The target is RNA polymerase subunit sigma-24 from unclassified Elusimicrobiota.

Target sequence: MNRDSTLINDFLNGNERAFDELVNTYSAKSFRLIYSFVYKHHDAQDLNQELWLLVYRNLKYFKHQAQFYTWLYRIAVNLCNRFLQKNKTRLSPEEFTANTTVFGTNPDEITQNNDTMRKIYSAVACLPEKQRAVFILRNYQNLSYEEISGIINISVGSAKTNHCYAVKTLQNLLPKDVIL

Starting minibinder sequence: NVEKLFDQLLEFFIKTELKYPDSDLAKKMSKQMKILNEALDKMSDDELEKLFKKYLKIFEKDQKDFEEQLKN

Modelled complex:
Amino acid sequence: MNRDSTLINDFLNGNERAFDELVNTYSAKSFRLIYSFVYKHHDAQDLNQELWLLVYRNLKYFKHQAQFYTWLYRIAVNLCNRFLQKNKTRLSPEEFTANTTVFGTNPDEITQNNDTMRKIYSAVACLPEKQRAVFILRNYQNLSYEEISGIINISVGSAKTNHCYAVKTLQNLLPKDVIL
Amino acid sequence: NVEKLFDQLLEFFIKTELKYPDSDLAKKMSKQMKILNEALDKMSDDELEKLFKKYLKIFEKDQKDFEEQLKN
């Protein structure tokens, strides 16, 4: 009855154009979600392409018990977590603090505006995996704790607790001038 | 320029969430950010630019009002 369920059923019945409509509907959203995790345009493009290949191959297993975007986001978060695990060069909290003090003055004012958001993304990347996922899904994607619970397969209580810890950790990692 | 304005809104919201977690201010901004996120897929760049500039002013005013009430 909803558009997504109709497109999925049409695809499973052999209408390949229905899949293209799903991609057109969701690819920008999935790219923004992936970018929130990896904060690098080239990697986000590659992961988004891999995501939609996995969706194409696995849509027959979608059970219509959850919203399509929930199922889509579950796959995307898993891809991002695996990518981040393989790329262990991400800064630790201790390395993050040291590195943020080495940025010198630069005449590029656009770079300074991006420095605050870049500092926030870098601090979020240093969070433990569950805290990072909960913070991104809650604050960048504006999902409810119920929705987050379904995407990353934790209880609603655990999602709230992980968000609380993420906020506390970020308050400690980020300089006062960023927060204030 | 739409991307920069959205990043400014997101930055403002994240700072508010970190400074005033679980406040009515942060909860209101969270609902507004959901609306702004949904608008990214529905509106032209010109419409988005006007919308995002409007909400930046709303965020600034709401934060000032909230902080004044903390003093009282």

However plausible they look, the structures and binding effects described here are computed predictions, not measurements.

## Step 1: Ile14

Does the binder's p.Ile14Ser variant gain or lose affinity for the target?

Result: It loses a great deal of predicted affinity. Ile14, in the binder's first helix, rests against target Ile120 and Tyr140, whereas the serine variant cannot be placed reliably on the target. A small polar side chain probably cannot fill this hydrophobic site. The starting design remains the baseline.

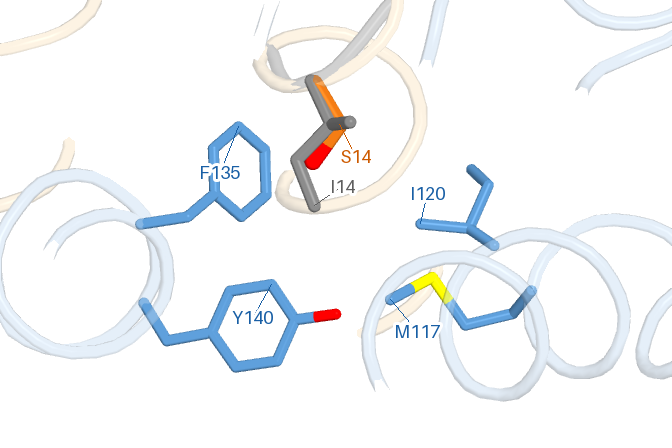
The p.Ile14Ser variant laid onto the baseline pose, with the old side chain gray, the new one orange, and target Met117, Ile120, Phe135 and Tyr140 blue. These views use one predicted model apiece and draw its polar contacts as dashes; the discussion ignores those that don't recur across predictions.

## Step 2: Lys19

True or false: p.Lys19Glu makes the design a weaker binder?

Result: True, it is predicted to become much weaker. Binder Lys19, in the first helix, touches Leu180, the last residue of the modelled target. With glutamate, no dependable binding arrangement emerges. A negative charge may be unwelcome near the target's terminal carboxylate. The mutation is dropped.

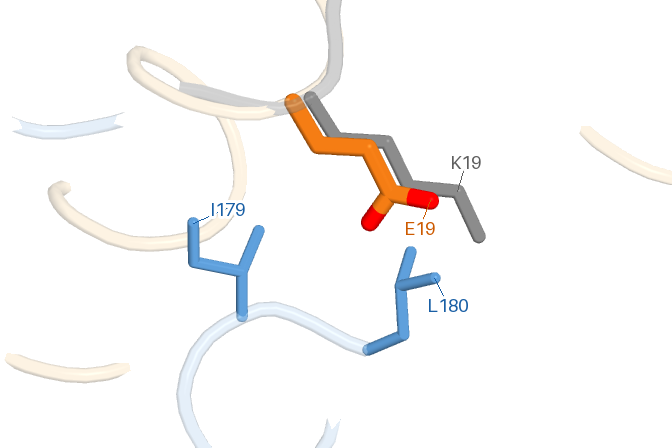
The p.Lys19Glu mutation beside target Ile179 and Leu180.

## Step 3: Glu3

After p.Glu3Ala, how well does this binder bind?

Result: Better than before, according to the prediction. Glu3, early in the binder's first helix, has no steady partner, but alanine sits against target Phe103. Binder Phe6 also gains contact with target Val102 and Phe103, and binder Asp7 with target Thr101. A small, nonpolar, helix-friendly residue may let this target loop settle closer. The mutation joins the baseline.

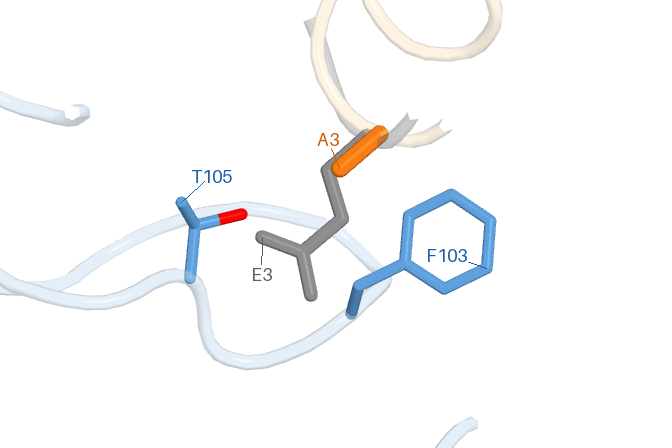
The p.Glu3Ala mutation with target Phe103 and Thr105.

## Step 4: Lys15

Does p.Lys15Gln reduce the binder's affinity for the target?

Result: Yes, computed affinity falls sharply. Lys15, in the binder's first helix, lies against target Thr116. Glutamine instead hydrogen-bonds to the backbone of target Val178 and touches target Leu180. Losing the positive charge may outweigh these gains, though the contacts alone do not explain the fall. The baseline stands.

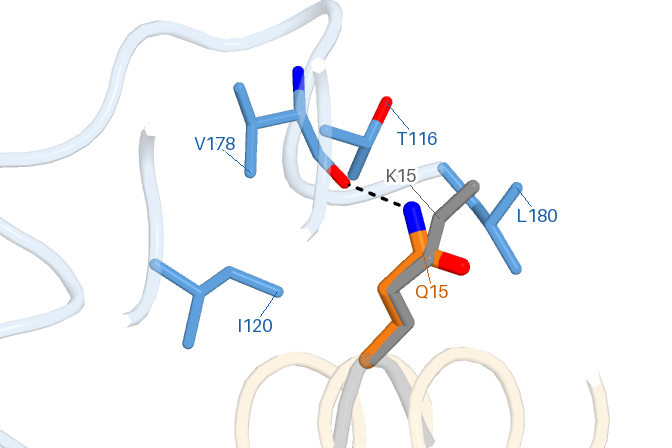
The p.Lys15Gln mutation among target Thr116, Ile120, Val178 and Leu180.

## Step 5: Val2

Does the p.Val2Leu variant gain or lose affinity?

Result: Neither; predicted affinity is essentially unchanged. Val2, at the start of the binder's first helix, only grazes target Phe103, while the longer leucine makes fuller contact. Leucine suits an aromatic neighbor, but this contact appears to add little. The baseline keeps valine.

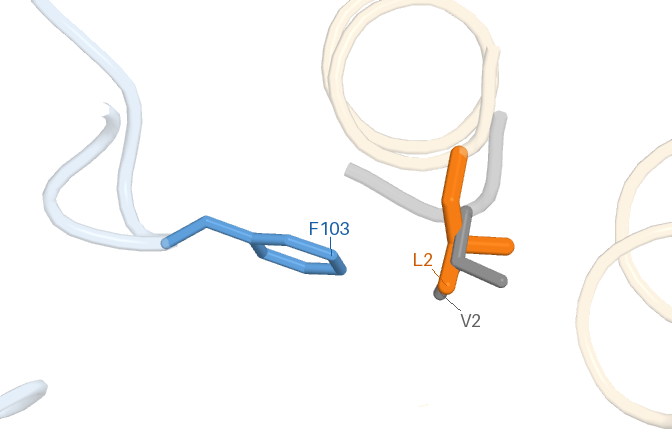
The p.Val2Leu mutation next to target Phe103.

## Step 6: Asp7

True or false: p.Asp7Tyr weakens binding to the target?

Result: False; modelled binding barely shifts. Asp7, in the binder's first helix, touches target Thr101, whereas tyrosine leans on target Tyr35. Binder Ile14 gains contact with target Phe135, but binder Ala3 and Phe6 lose target Phe103, and Phe6 also loses target Val102. The gains and losses may cancel out. The baseline is unchanged.

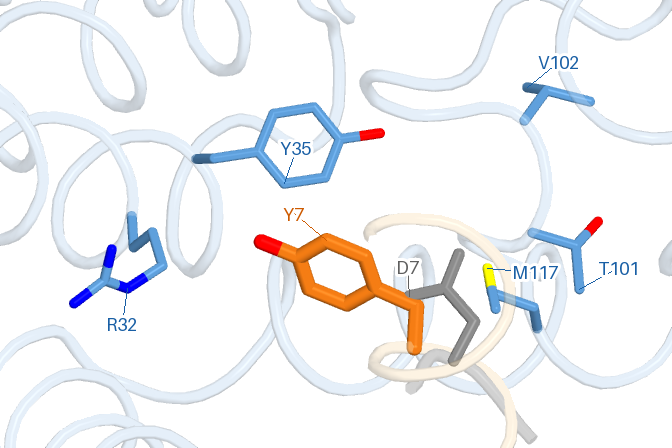
The p.Asp7Tyr mutation with target Arg32, Tyr35, Thr101, Val102 and Met117.

## Step 7: Asp7

After p.Asp7Gln, how well does the design bind?

Result: It is expected to bind about as well as before. Glutamine gives up the aspartate's contact with target Thr101 and merely brushes target Tyr39, Val102 and Met117, while binder Phe6 loses target Val102. The longer, neutral side chain seems to find no firm partner, and it is not carried forward.

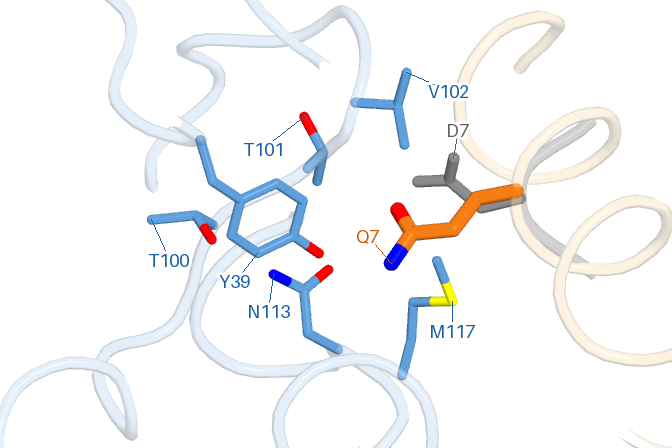
The p.Asp7Gln mutation near target Tyr39, Thr101, Val102 and Met117.

## Step 8: Lys34

Does p.Lys34Glu lower the binder's affinity?

Result: Yes, predicted affinity drops steeply. Lys34, in the binder's second helix, rests on target Asn142. Glutamate forms a salt bridge with target Arg138, which also gains a hydrogen bond with binder Ser30. However, binder Asn37 loses its hydrogen bond to the backbone of target Tyr140, and binder Phe6 and Asp7 lose target Val102 and Thr101, respectively. Reversing the charge may disturb the wider fit more than the salt bridge repays. Lysine stays.

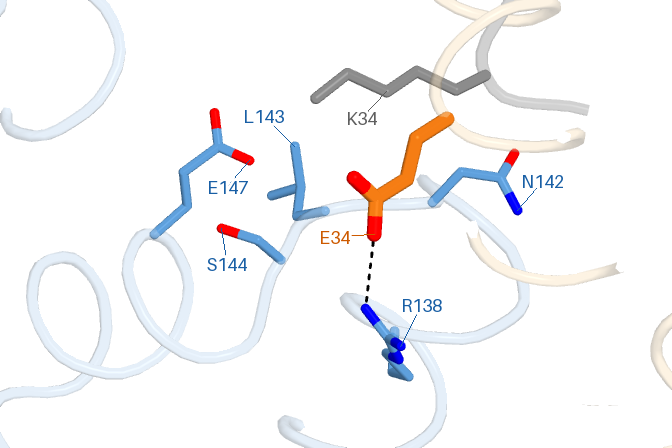
The p.Lys34Glu mutation with target Arg138, Asn142 and Glu147.

## Step 9: Leu18

Does the p.Leu18Glu variant gain or lose affinity for the target?

Result: It suffers a large loss of computed affinity. Leu18, in the binder's first helix, nestles against target Val167 and Leu170, and its backbone hydrogen-bonds to target Gln171. The variant docks differently, with glutamate touching target Leu54, Leu79 and Arg82. It forms a salt bridge with that arginine but lies near the like charge of target Glu50. The original hydrophobic patch probably accommodates a charge poorly. The baseline keeps leucine.

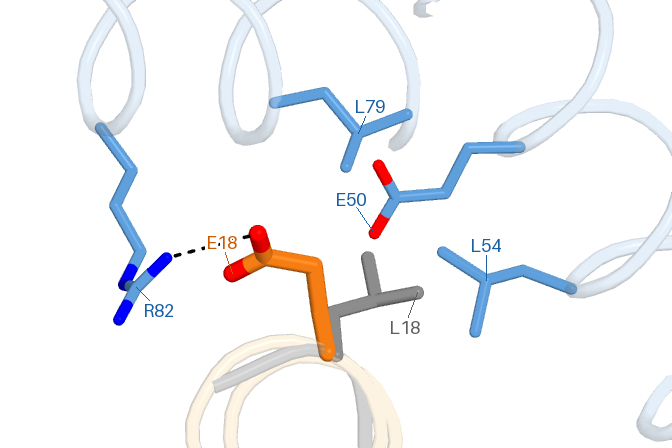
The p.Leu18Glu mutation, with the old binder laid onto the new pose beside target Glu50, Leu54, Leu79 and Arg82.

## Step 10: Asp7

True or false: p.Asp7Glu makes the design a weaker binder?

Result: False, it is predicted to become stronger. In place of the aspartate's contact with target Thr101, glutamate hydrogen-bonds to target Tyr39 and lies against target Met117, although binder Phe6 loses target Val102. Neither tyrosine nor the similarly sized glutamine helps here, so the benefit probably needs both reach and negative charge. The mutation joins p.Glu3Ala in the baseline.

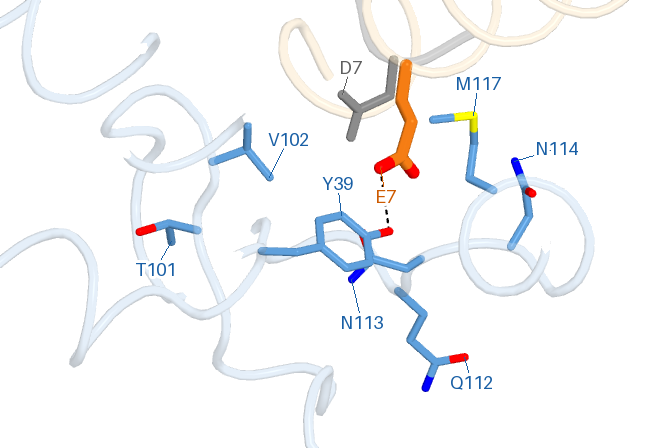
The p.Asp7Glu mutation among target Tyr39, Thr101, Val102 and Met117.

## Step 11: Val2

After p.Val2Ala, how well does this binder bind?

Result: Far less well than before, by prediction. Neither binder Val2 in the current baseline nor the alanine replacing it holds a steady contact with the target, so the contacts do not explain the loss. Since leucine is tolerated in step 5, side-chain bulk may matter to the binder's own structure. Valine is retained.

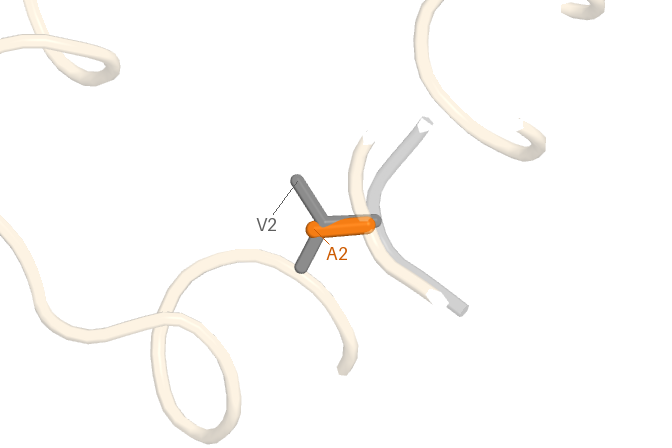
The p.Val2Ala mutation, with no target residue close enough to be drawn.

## Step 12: Lys15

Does p.Lys15Gln reduce affinity now that the baseline carries Glu7?

Result: Yes, modelled affinity again decreases greatly. Here binder Lys15 only skims target Thr116 and Val178, while glutamine hydrogen-bonds to the latter's backbone. The same outcome on both backgrounds suggests that lysine supplies something beyond direct contact, perhaps its charge. The baseline stands.

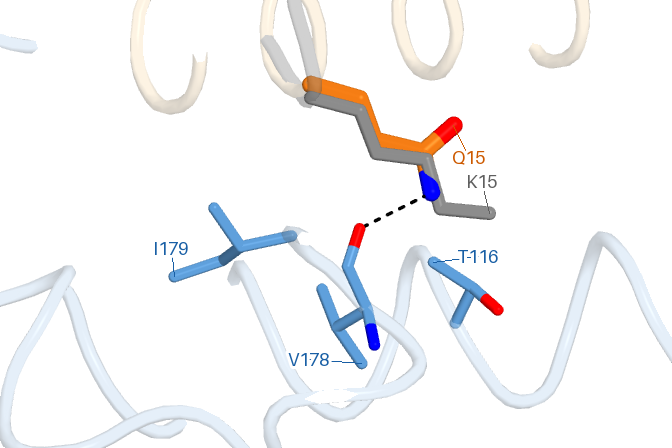
The p.Lys15Gln mutation beside target Thr116, Val178 and Ile179.

## Step 13: Phe13

Does the p.Phe13Tyr variant gain or lose affinity?

Result: Neither; computed affinity stays about level. Phe13, in the binder's first helix, lies against target Asn139. Tyrosine keeps that contact and adds a hydrogen bond to the same residue, while binder Lys19 loses its hydrogen bond to the backbone of target Leu180. The shared aromatic ring may be what matters, with the polar changes offsetting each other. Phenylalanine stays.

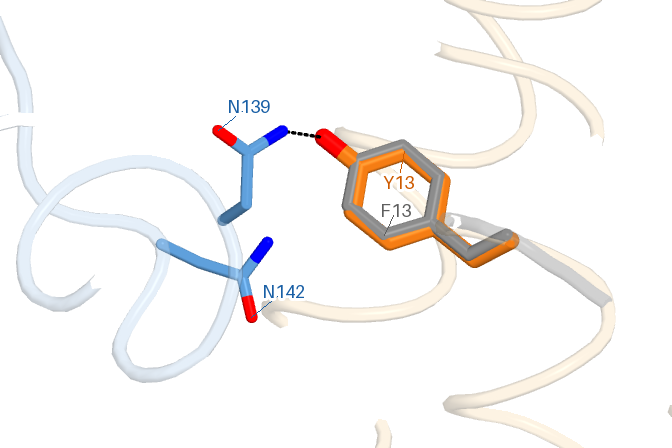
The p.Phe13Tyr mutation with target Asn139 and Asn142.

## Step 14: Lys34

True or false: p.Lys34Leu weakens the binder's hold on the target?

Result: True, predicted binding becomes far weaker. Leucine touches target Asn142 just as lysine does, so that contact cannot account for the difference. Both leucine and the glutamate of step 8 remove a positive charge, which might complement nearby target Glu147, although no such salt bridge is seen. The mutation is dropped.

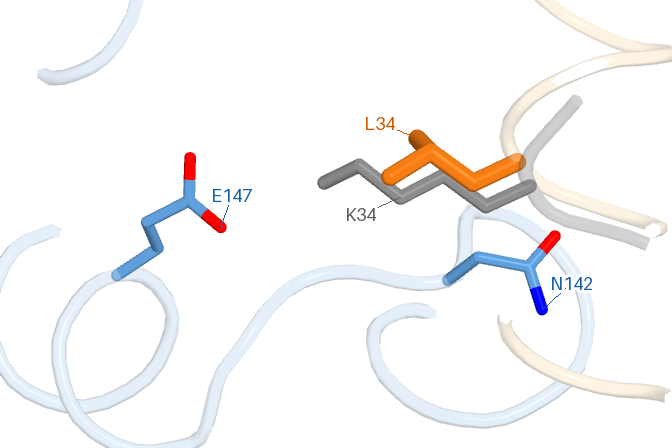
The p.Lys34Leu mutation near target Asn142 and Glu147.

## Step 15: Leu40

After p.Leu40Ala, how well does the design bind?

Result: It is expected to bind less well than before. Leu40, in the binder's second helix, contacts target Arg32 and Phe103, whereas alanine has no lasting partner. Binder Lys19 and Asn37 also lose their hydrogen bonds to the backbones of target Leu180 and Tyr140, respectively, and binder Asp41 parts from target Lys29. Leucine's nonpolar bulk probably helps seat the whole binder, and the baseline keeps it.

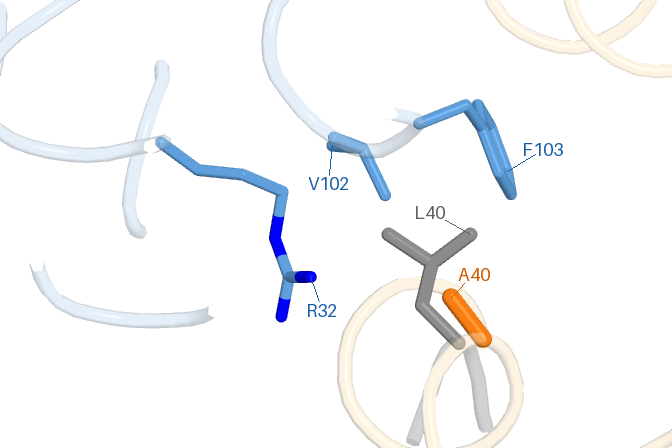
The p.Leu40Ala mutation with target Arg32, Val102 and Phe103.

## Step 16: Glu17

Does p.Glu17Gln reduce the binder's affinity for the target?

Result: No, predicted affinity seems steady. Glu17, in the binder's first helix, rests against target His163, while glutamine instead hydrogen-bonds to target Asn139. The exchange appears even, suggesting that the negative charge is dispensable here. The baseline is unchanged.

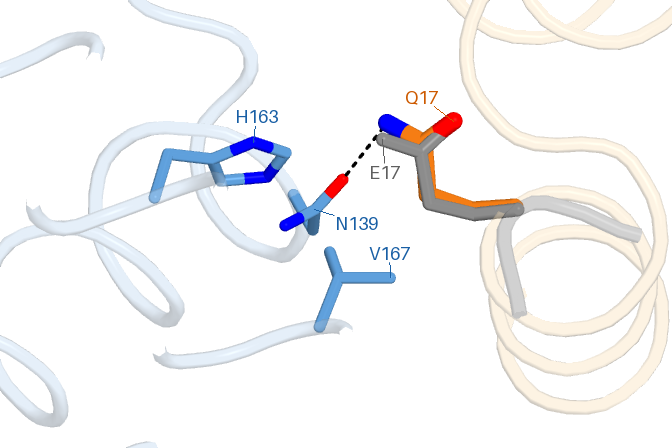
The p.Glu17Gln mutation among target Asn139, His163 and Val167.

## What the predictions favor

The best design carries p.Glu3Ala and p.Asp7Glu. It is predicted to bind better than the starting design, and its interface is modelled with confidence.

Final sequence: NVAKLFEQLLEFFIKTELKYPDSDLAKKMSKQMKILNEALDKMSDDELEKLFKKYLKIFEKDQKDFEEQLKN

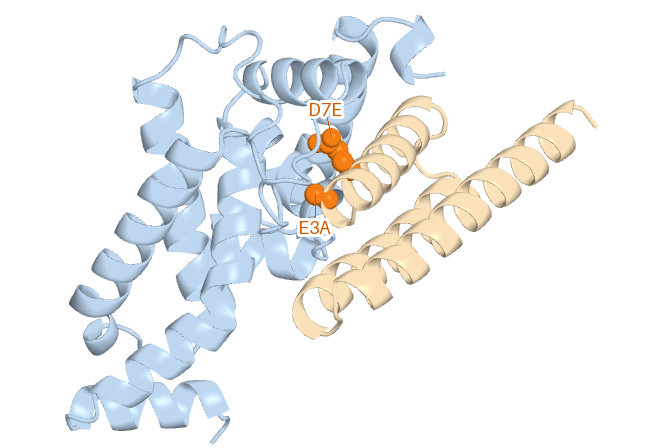
The whole final complex, with the target pale blue, the binder pale orange, and the changed binder side chains, Ala3 and Glu7, as orange spheres.

The predictions favor a first helix with a hydrophobic face: binder Ile14 against target Ile120 and Tyr140, and binder Leu18 against target Val167 and Leu170. Earlier in that helix, they prefer a small alanine at position 3, beside target Phe103, and a long, acidic glutamate at position 7, reaching target Tyr39. Position 13 accepts phenylalanine or tyrosine, and position 17 glutamate or glutamine. In the second helix, they favor leucine's bulk at position 40, against target Arg32 and Phe103.

Other contacts persist from start to finish but are untested by mutation. Binder Leu10 and Glu11 meet target Met117, binder Asn37 hydrogen-bonds to target Asn142 and the Tyr140 backbone, and binder Asp41 forms a salt bridge with target Arg32.

The predictions argue against making binder Ile14 or Leu18 polar, trimming Val2 or Leu40 to alanine, or giving up the lysines at positions 15, 19 and 34. They favor keeping those residues even where a replacement offers a new hydrogen bond or salt bridge.